# Side-chain replacements in a minibinder against a clostridial BFN domain-containing protein

The site on this BFN domain-containing protein from Clostridia posed a mixed chemical problem. Nonpolar side chains from helices and strands lay among charged residues and exposed backbone, so a binder had to cover hydrophobic surface without leaving polar groups buried and unpaired. All structures and changes in binding described here were computational predictions, and none was confirmed by measurement.

Target sequence: MIQMVVDKVGLDAESEQAIVLLKDVRGTTMLPIWVGPAEATAIALSIQGMKASRPLTCDLLKEIVDRLEAKVVMVLVTELKEQTYYATLVLGPPGGDNVEVDCRPSDGIALALRADAPIYVSEAVLAEAGVPSDQDSAGPIH

Starting binder, 63 residues: YDPNALLEEVIDGSRIFILALAPDRWELFDLRGRPVTDPRLRRFGRSWWEFFRDNVGPITPVN

This is the structural model for those sequences.
């Protein structure tokens, strides 16, 4: 498992879909994930330091976890199968073993950002869909 | 397959655009942080902003 961070959420002009760009914490590998518009919005708000006036689904999920006194431990992007990404949300209930919940990467990422939880991607997923990056040494922007 | 080349060489002027969000406005940037001026791309960005506004409602800074 490789720890990743959300680098950007953008609009892909060719597919007309939203895209989440994950980056290896060392900046050597990127993983593009196309996501639905609601989930992209939730992620974009988090990384841009904004929140909705009413709770979005992921805000509600975070509140439910908090009210049950559990912790969002991590999100794992585990598999890419037939163009579908699979992820696991790992929760830590009080006084018990961790539990695993199947989720879309977009939902898991949106929740992880709100909980300041780490995001991991399997090496198999990165081998299949990861892309090398040289952008960590980009020149000054004017 | 060179993904940096894919992001830069395949897209004439960049394929992926960043919608910057604020409580009452939006702006569209390319991956290099330059404002997008192409009217077709700005219509696409506006459509996204309107979807966002209609489904999310008012937004505020976290801090």
């Amino acid at each position: 498992m490789i720890q990743m961070v959300v680098d950007k959420v953008g609009l892909d002009a060719e597919s007309e879909q939203a895209i989440v760009l994950l980056k290896d914490v060392r900046g050597t590998t990127m993983l593009p994930i196309w996501v639905g518009p609601a989930e992209a919005t939730a992620i974009a708000l988090s990384i841009q330091g904004m929140k909705a006036s009413r709770p979005l689904t992921c805000d509600l999920l975070k509140e439910i976890v908090d009210r049950l006194e559990a912790k969002v431990v991590m999100v794992l992007v585990t598999e890419l199968k037939e163009q579908t990404y699979y992820a696991t949300l790992v929760l830590g209930p009080p006084g018990g073993d961790n539990v695993e919940v199947d989720c879309r990467p977009s939902d898991g990422i949106a929740l992880a950002l709100r909980a300041d939880a780490p995001i991991y991607v399997s090496e198999a997923v990165l081998a299949e869909a990861g892309v090398p990056s040289d952008q960590d040494s980009a020149g000054p922007i004017h | 397959y060179d993904p940096n080349a894919l992001l830069e060489e395949v897209i004439d002027g960049s394929r992926i655009f960043i919608l910057a969000l604020a409580p009452d406005r939006w702006e569209l940037f390319d991956l290099r942080g330059r404002p997008v001026t192409d009217p077709r791309l700005r219509r696409f960005g506006r459509s996204w902003w309107e979807f966002f506004r209609d489904n999310v409602g008012p937004i505020t800074p976290v801090n």

In the starting model, the binder's second strand ran along target K8 to E14 and reached L45 and Q48. Its helix covered target L11, P37 and T41, and its C-terminal segment paired with the backbone of target G49 to S53. Each design was compared with the parent sequence, meaning the best binder up to that point.

## Design 1: P23->A

With P23->A applied, predicted binding to the target was reduced. Binder P23 lay in a loop and rested against target M50, whereas the alanine variant could not be placed on the target with confidence. Proline offers a nonpolar ring and restrains the backbone, and losing either property may have mattered. The replacement was discarded.

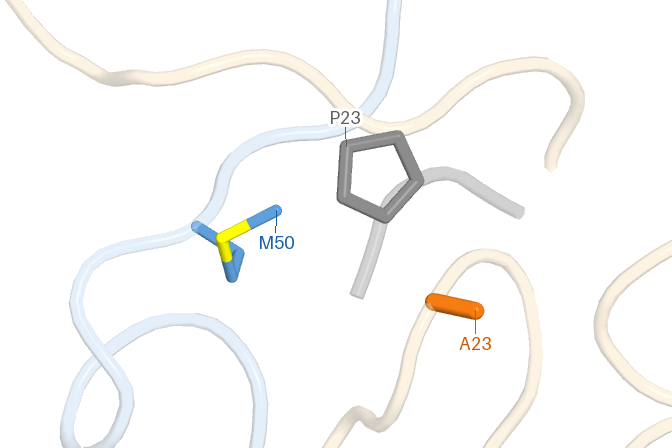
P23->A laid onto the parent's pose near target M50, with the old side chain gray, the new one orange and target residues blue. Each close-up shows one of several predicted models, with close polar atoms joined by dashes; a bond that most other predictions lack is treated as absent in the text.

## Design 2: I59->W

Predicted affinity for the I59->W variant went down. Binder I59, in the fourth strand, fitted against target L45, M50 and K51. With tryptophan there, no reliable binding arrangement emerged, possibly because the indole was too large for the space. Isoleucine was retained.

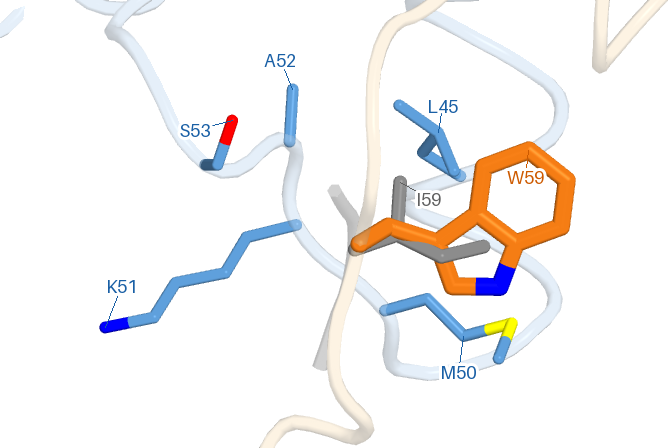
I59->W beside target L45, M50, K51, A52 and S53.

## Design 3: E8->F

The computed affinity of the E8->F variant, set against the parent sequence, came out far ahead. Binder E8, in the first strand, had made no lasting contact with the target. The phenylalanine packed against target V9, L11 and A44, a nonpolar patch that suits an aromatic ring much better than a carboxylate.

The binder also shifted. Its L6 gained contact with target A44 and L45, and its L7 formed a backbone hydrogen bond to target Q48. Binder R15 lost its packing and salt bridge with target D12 and its backbone bond to target A13. The new hydrophobic contacts apparently outweighed these losses, and the variant became the parent sequence.

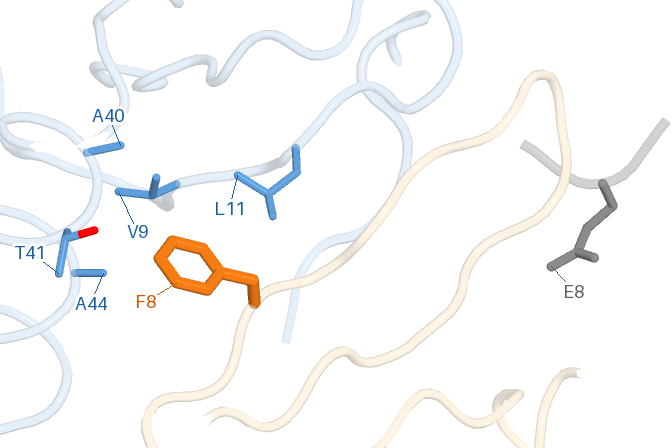
E8->F with target V9, L11, A40, T41 and A44, the old binder laid onto the new pose.

## Design 4: Y1->F/W26->F/G45->A

When Y1->F/W26->F/G45->A was made, the binder was predicted to bind the target better. None of these positions, in the N-terminal loop, third strand and helix respectively, touched the target consistently before or after. Binder F44 lost a contact with target D12, so the contacts did not explain the gain. Alanine favors a helix more than glycine does and may have steadied the fold, but no replacement was tested alone. All three were carried into the new parent sequence.

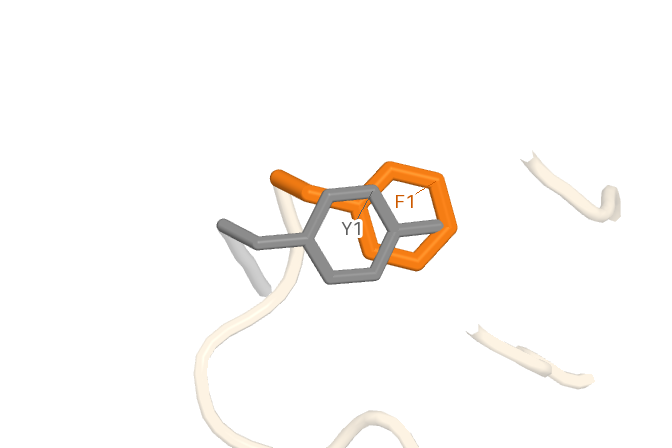
Y1->F, with no target residue close enough to be drawn.

## Design 5: L6->Q/L7->F/E9->N

For this binder, L6->Q/L7->F/E9->N greatly hindered predicted binding. Binder L6 had packed on target A44 and L45, and L7 had hydrogen-bonded to target Q48, but Q6 and F7 only grazed Q48. Binder E9 had formed a salt bridge with target K8 and a backbone bond with target L11, whereas N9 merely brushed K8. The pose shifted, and binder D12 left target A13. The first strand seemed to have loosened, although no single replacement could be blamed. The set was discarded.

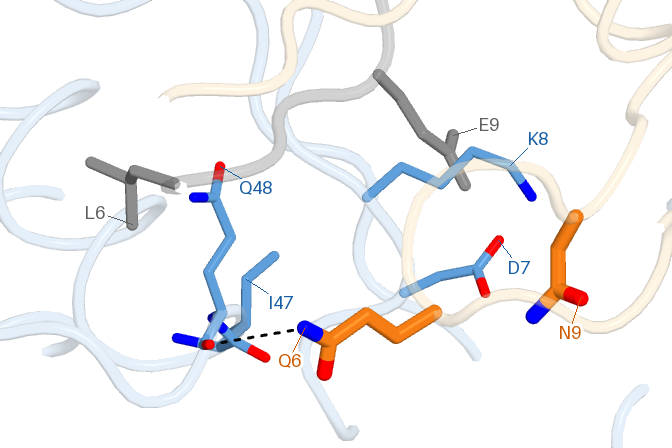
L6->Q and E9->N with target D7, K8, I47 and Q48, the old binder laid onto the new pose.

## Design 6: N4->M/V10->Y/I11->F

N4->M/V10->Y/I11->F produced much looser predicted binding than the parent sequence. Binder N4, in a loop, had touched target M50. In the first strand, V10 had packed on target L11, and I11 had paired with the backbone of target L11 and A13. The variant yielded no dependable pose and was dropped. Replacing two strand-favoring, β-branched residues with aromatic rings may have disrupted the pairing, though N4->M could also have contributed.

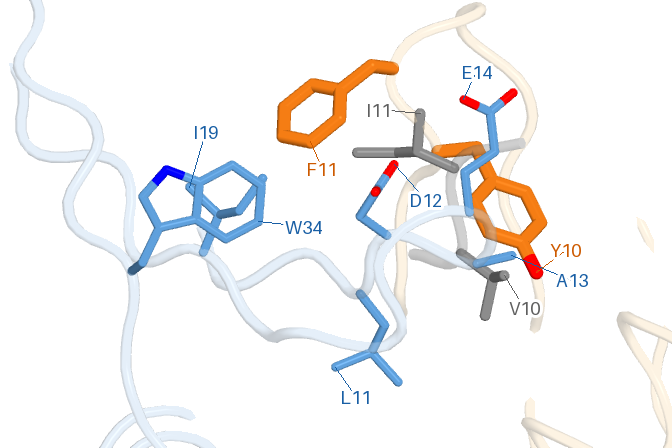
I11->F and V10->Y laid onto the parent's pose near target L11, D12, A13, E14, I19 and W34.

## Design 7: L6->Y/F44->L/I59->V

With L6->Y/F44->L/I59->V applied, modelled binding was sharply reduced. Binder Y6 kept target L45 but exchanged A44 for Q48. In the helix, L44 still met target L11, A13 and E16, and V59 still met target L45, M50 and K51. Binder N4 lost target M50. These modest contact changes did not readily account for so large a loss, although the smaller side chains at 44 and 59 may have filled their sites less completely. None was kept.

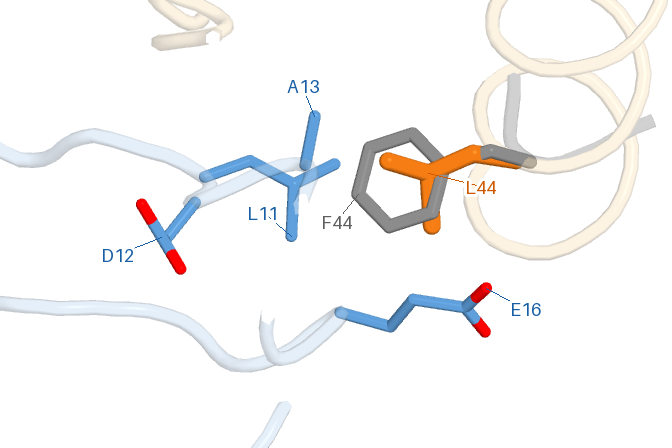
F44->L beside target L11, D12, A13 and E16.

## Design 8: F8->D

Predicted affinity for the F8->D variant fell steeply. The ring that had covered target V9, L11 and A44 was gone, and the complex could no longer be modelled confidently. Burying a carboxylate against nonpolar groups is costly, which would also explain why the original glutamate made no stable contact there. Phenylalanine was retained.

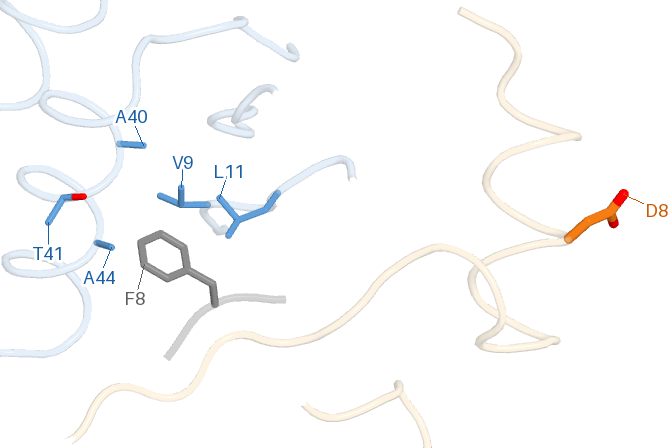
F8->D laid onto the parent's pose near target V9, L11, A40, T41 and A44.

## Design 9: L7->K

The computed affinity of the L7->K variant came out about even with that of the parent sequence. Binder K7 made the same hydrogen bond to target Q48 as the leucine had. That bond came from the binder's backbone, which probably explained the tolerance for a charged side chain. The parent sequence was unchanged.

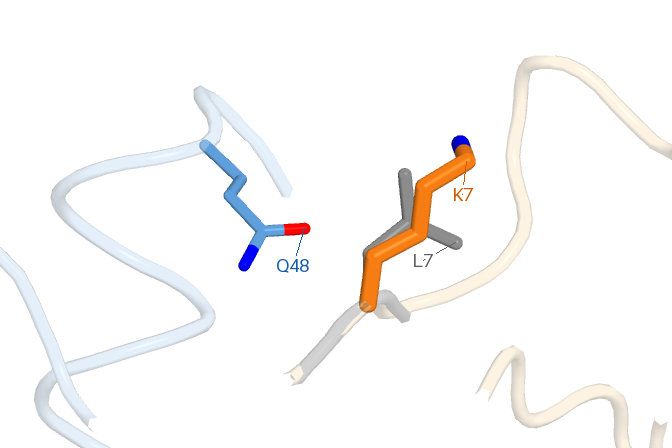
L7->K beside target Q48.

## Design 10: F44->Y

When F44->Y was made, the binder was predicted to bind about equally well. Binder Y44 preserved the packing on target L11, A13 and E16, and added contact with target D12 and a hydrogen bond to its backbone. The new bond may only have repaid the cost of removing water from the hydroxyl. The replacement was not adopted.

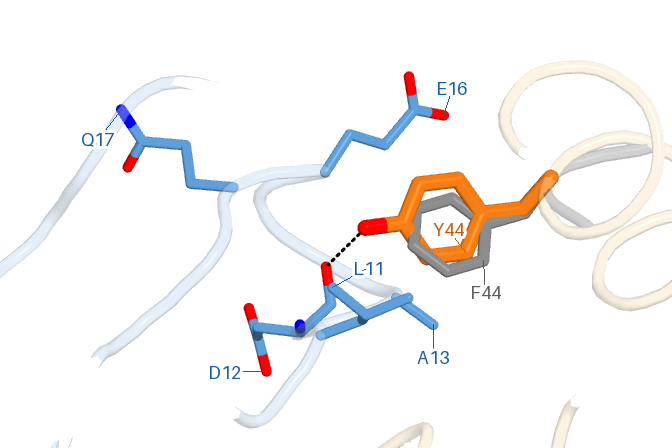
F44->Y beside target L11, D12, A13, E16 and Q17.

## Design 11: D12->G/L41->Q/I59->T

For this binder, D12->G/L41->Q/I59->T strongly hindered modelled binding. Binder D12 had packed on target A13, close to the like charge of target E14. Glycine removed that charge but scarcely reached A13, and helix position 41 only brushed A13 as either leucine or glutamine. Binder T59 kept target L45 and K51 but lost M50, as did binder N4 and P61. Poorer coverage of the methionine and a more flexible first strand were both plausible causes, and they could not be separated. The set was discarded.

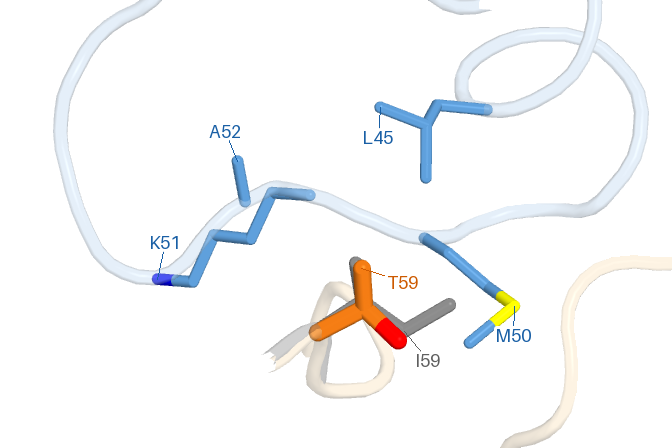
I59->T beside target L45, M50, K51 and A52.

## Design 12: L19->N

L19->N produced far looser predicted binding than the parent sequence. Binder L19, in the second strand, made only marginal contact with target L11, yet the asparagine variant had no convincing pose. So slight a contact did not explain the result. The leucine may instead have supported the binder's own fold, and it was retained.

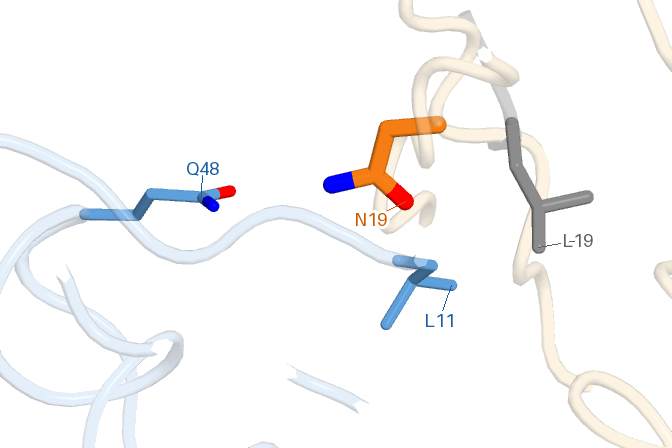
L19->N laid onto the parent's pose near target L11 and Q48.

## Design 13: L7->R

With L7->R applied, predicted binding was essentially maintained. The backbone of binder R7 still hydrogen-bonded to target Q48, and the guanidinium gained no partner. As with lysine, the side chain appeared to contribute little. Leucine stayed in the parent sequence.

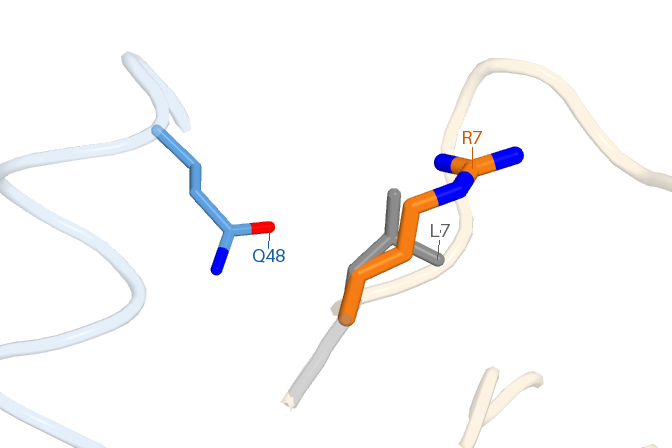
L7->R beside target Q48.

## Design 14: T60->R

Predicted affinity for the T60->R variant stayed about the same. Binder position 60, in the fourth strand, kept its backbone pairing with target K51. The arginine also packed against that lysine but brought two positive charges together, and these effects may have cancelled. It was not carried forward.

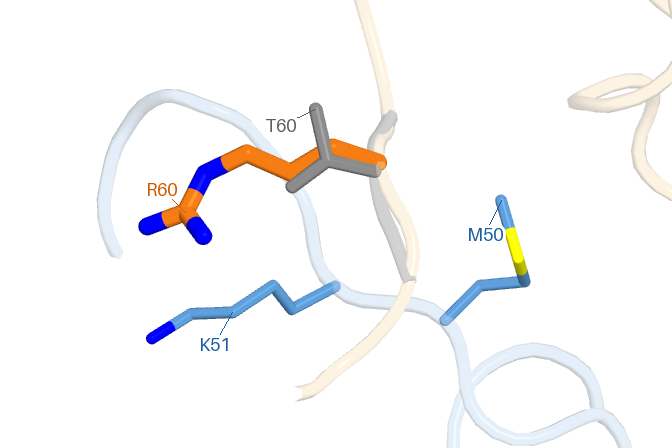
T60->R beside target M50 and K51.

## Design 15: F8->M/I11->V/R40->H

The computed affinity of the F8->M/I11->V/R40->H variant came out roughly level with that of the parent sequence. Binder M8 packed on target L11 but lacked the phenylalanine's contacts with V9 and A44. Binder V11 preserved the backbone pairing with target L11 and A13, while H40 in the helix lost the arginine's faint contact with A13. Keeping position 8 nonpolar and position 11 β-branched may have sufficed, although opposing effects could have been hidden. The parent sequence was kept.

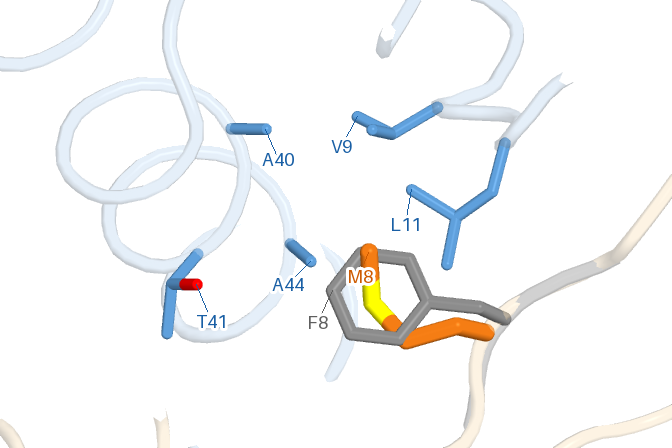
F8->M beside target V9, L11, A40, T41 and A44.

## Design 16: E9->R

When E9->R was made, the binder was expected to bind about as well as before. The salt bridge from binder E9 to target K8 gave way to a pair of like charges, but the backbone bond to target L11 survived. This suggested that strand pairing mattered more than charge here, and that the lost salt bridge alone was unlikely to explain design 5. Glutamate was retained.

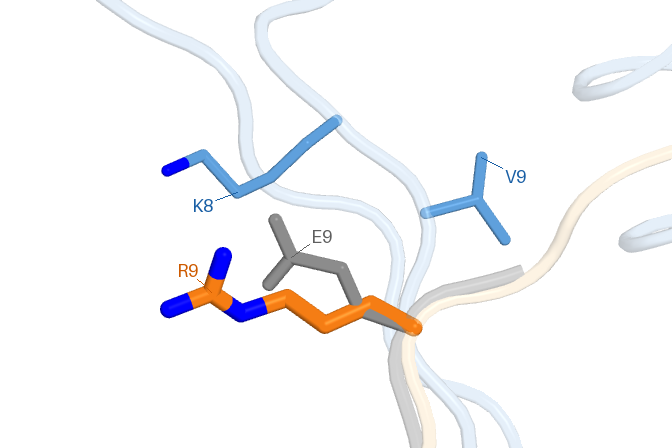
E9->R beside target K8 and V9.

## Design 17: L7->F/F8->Q/V56->L

For this binder, L7->F/F8->Q/V56->L severely hindered predicted binding. The binder adopted a different pose. Its F7 lay on target P32 and V131 instead of bonding to Q48, and its Q8 only grazed V131, having left target V9, L11 and A44. Binder position 56, in the helix, moved from target T41 to pack on target L56 and form backbone hydrogen bonds to target S53 and R54. A polar residue at position 8 fitted the earlier pattern, but the other replacements could have shared in the loss. The set was discarded.

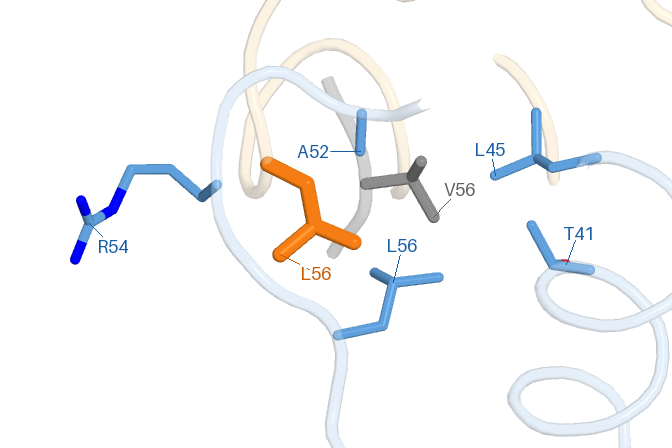
V56->L with target T41, L45, A52, R54 and L56.

## The best design and the preferences of the site

Design 4, carrying Y1->F/E8->F/W26->F/G45->A, was the best overall. Its predicted binding was far better than that of the starting binder, and its interface was modelled with confidence.

Final sequence: FDPNALLFEVIDGSRIFILALAPDRFELFDLRGRPVTDPRLRRFARSWWEFFRDNVGPITPVN

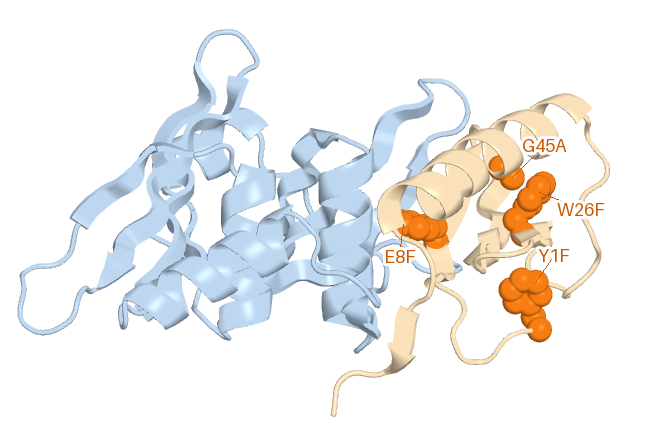
The whole final complex, with the target pale blue, the binder pale orange and side chains that differ from the start as orange spheres.

The predictions most clearly favored a large nonpolar side chain at binder position 8, over target V9, L11 and A44. Phenylalanine served well, and methionine was tolerated alongside other replacements. The favored model extended this hydrophobic cover with binder L6 on target A44 and L45, V10 on target L11, and I59 on target L45, M50 and K51. In the helix, either phenylalanine or tyrosine suited position 44, while W48, F51 and V56 together covered target L11, A18, P37, A38 and T41.

Backbone hydrogen bonds held both ends of the interface, joining binder positions 9 and 11 to target L11 and A13, and positions 58, 60 and 62 to target S53, K51 and G49. Binder positions 7, 9 and 60 accepted positive charge without predicted gain.

The predictions argued against acidic residues at binder position 8, asparagine at 19 and, in the starting pose, alanine at 23 or tryptophan at 59. Glutamine at 8, smaller residues at 59, aromatic rings at 7, 10 or 11, and departures from leucine at 6 also accompanied large predicted losses, though only in combination with other replacements.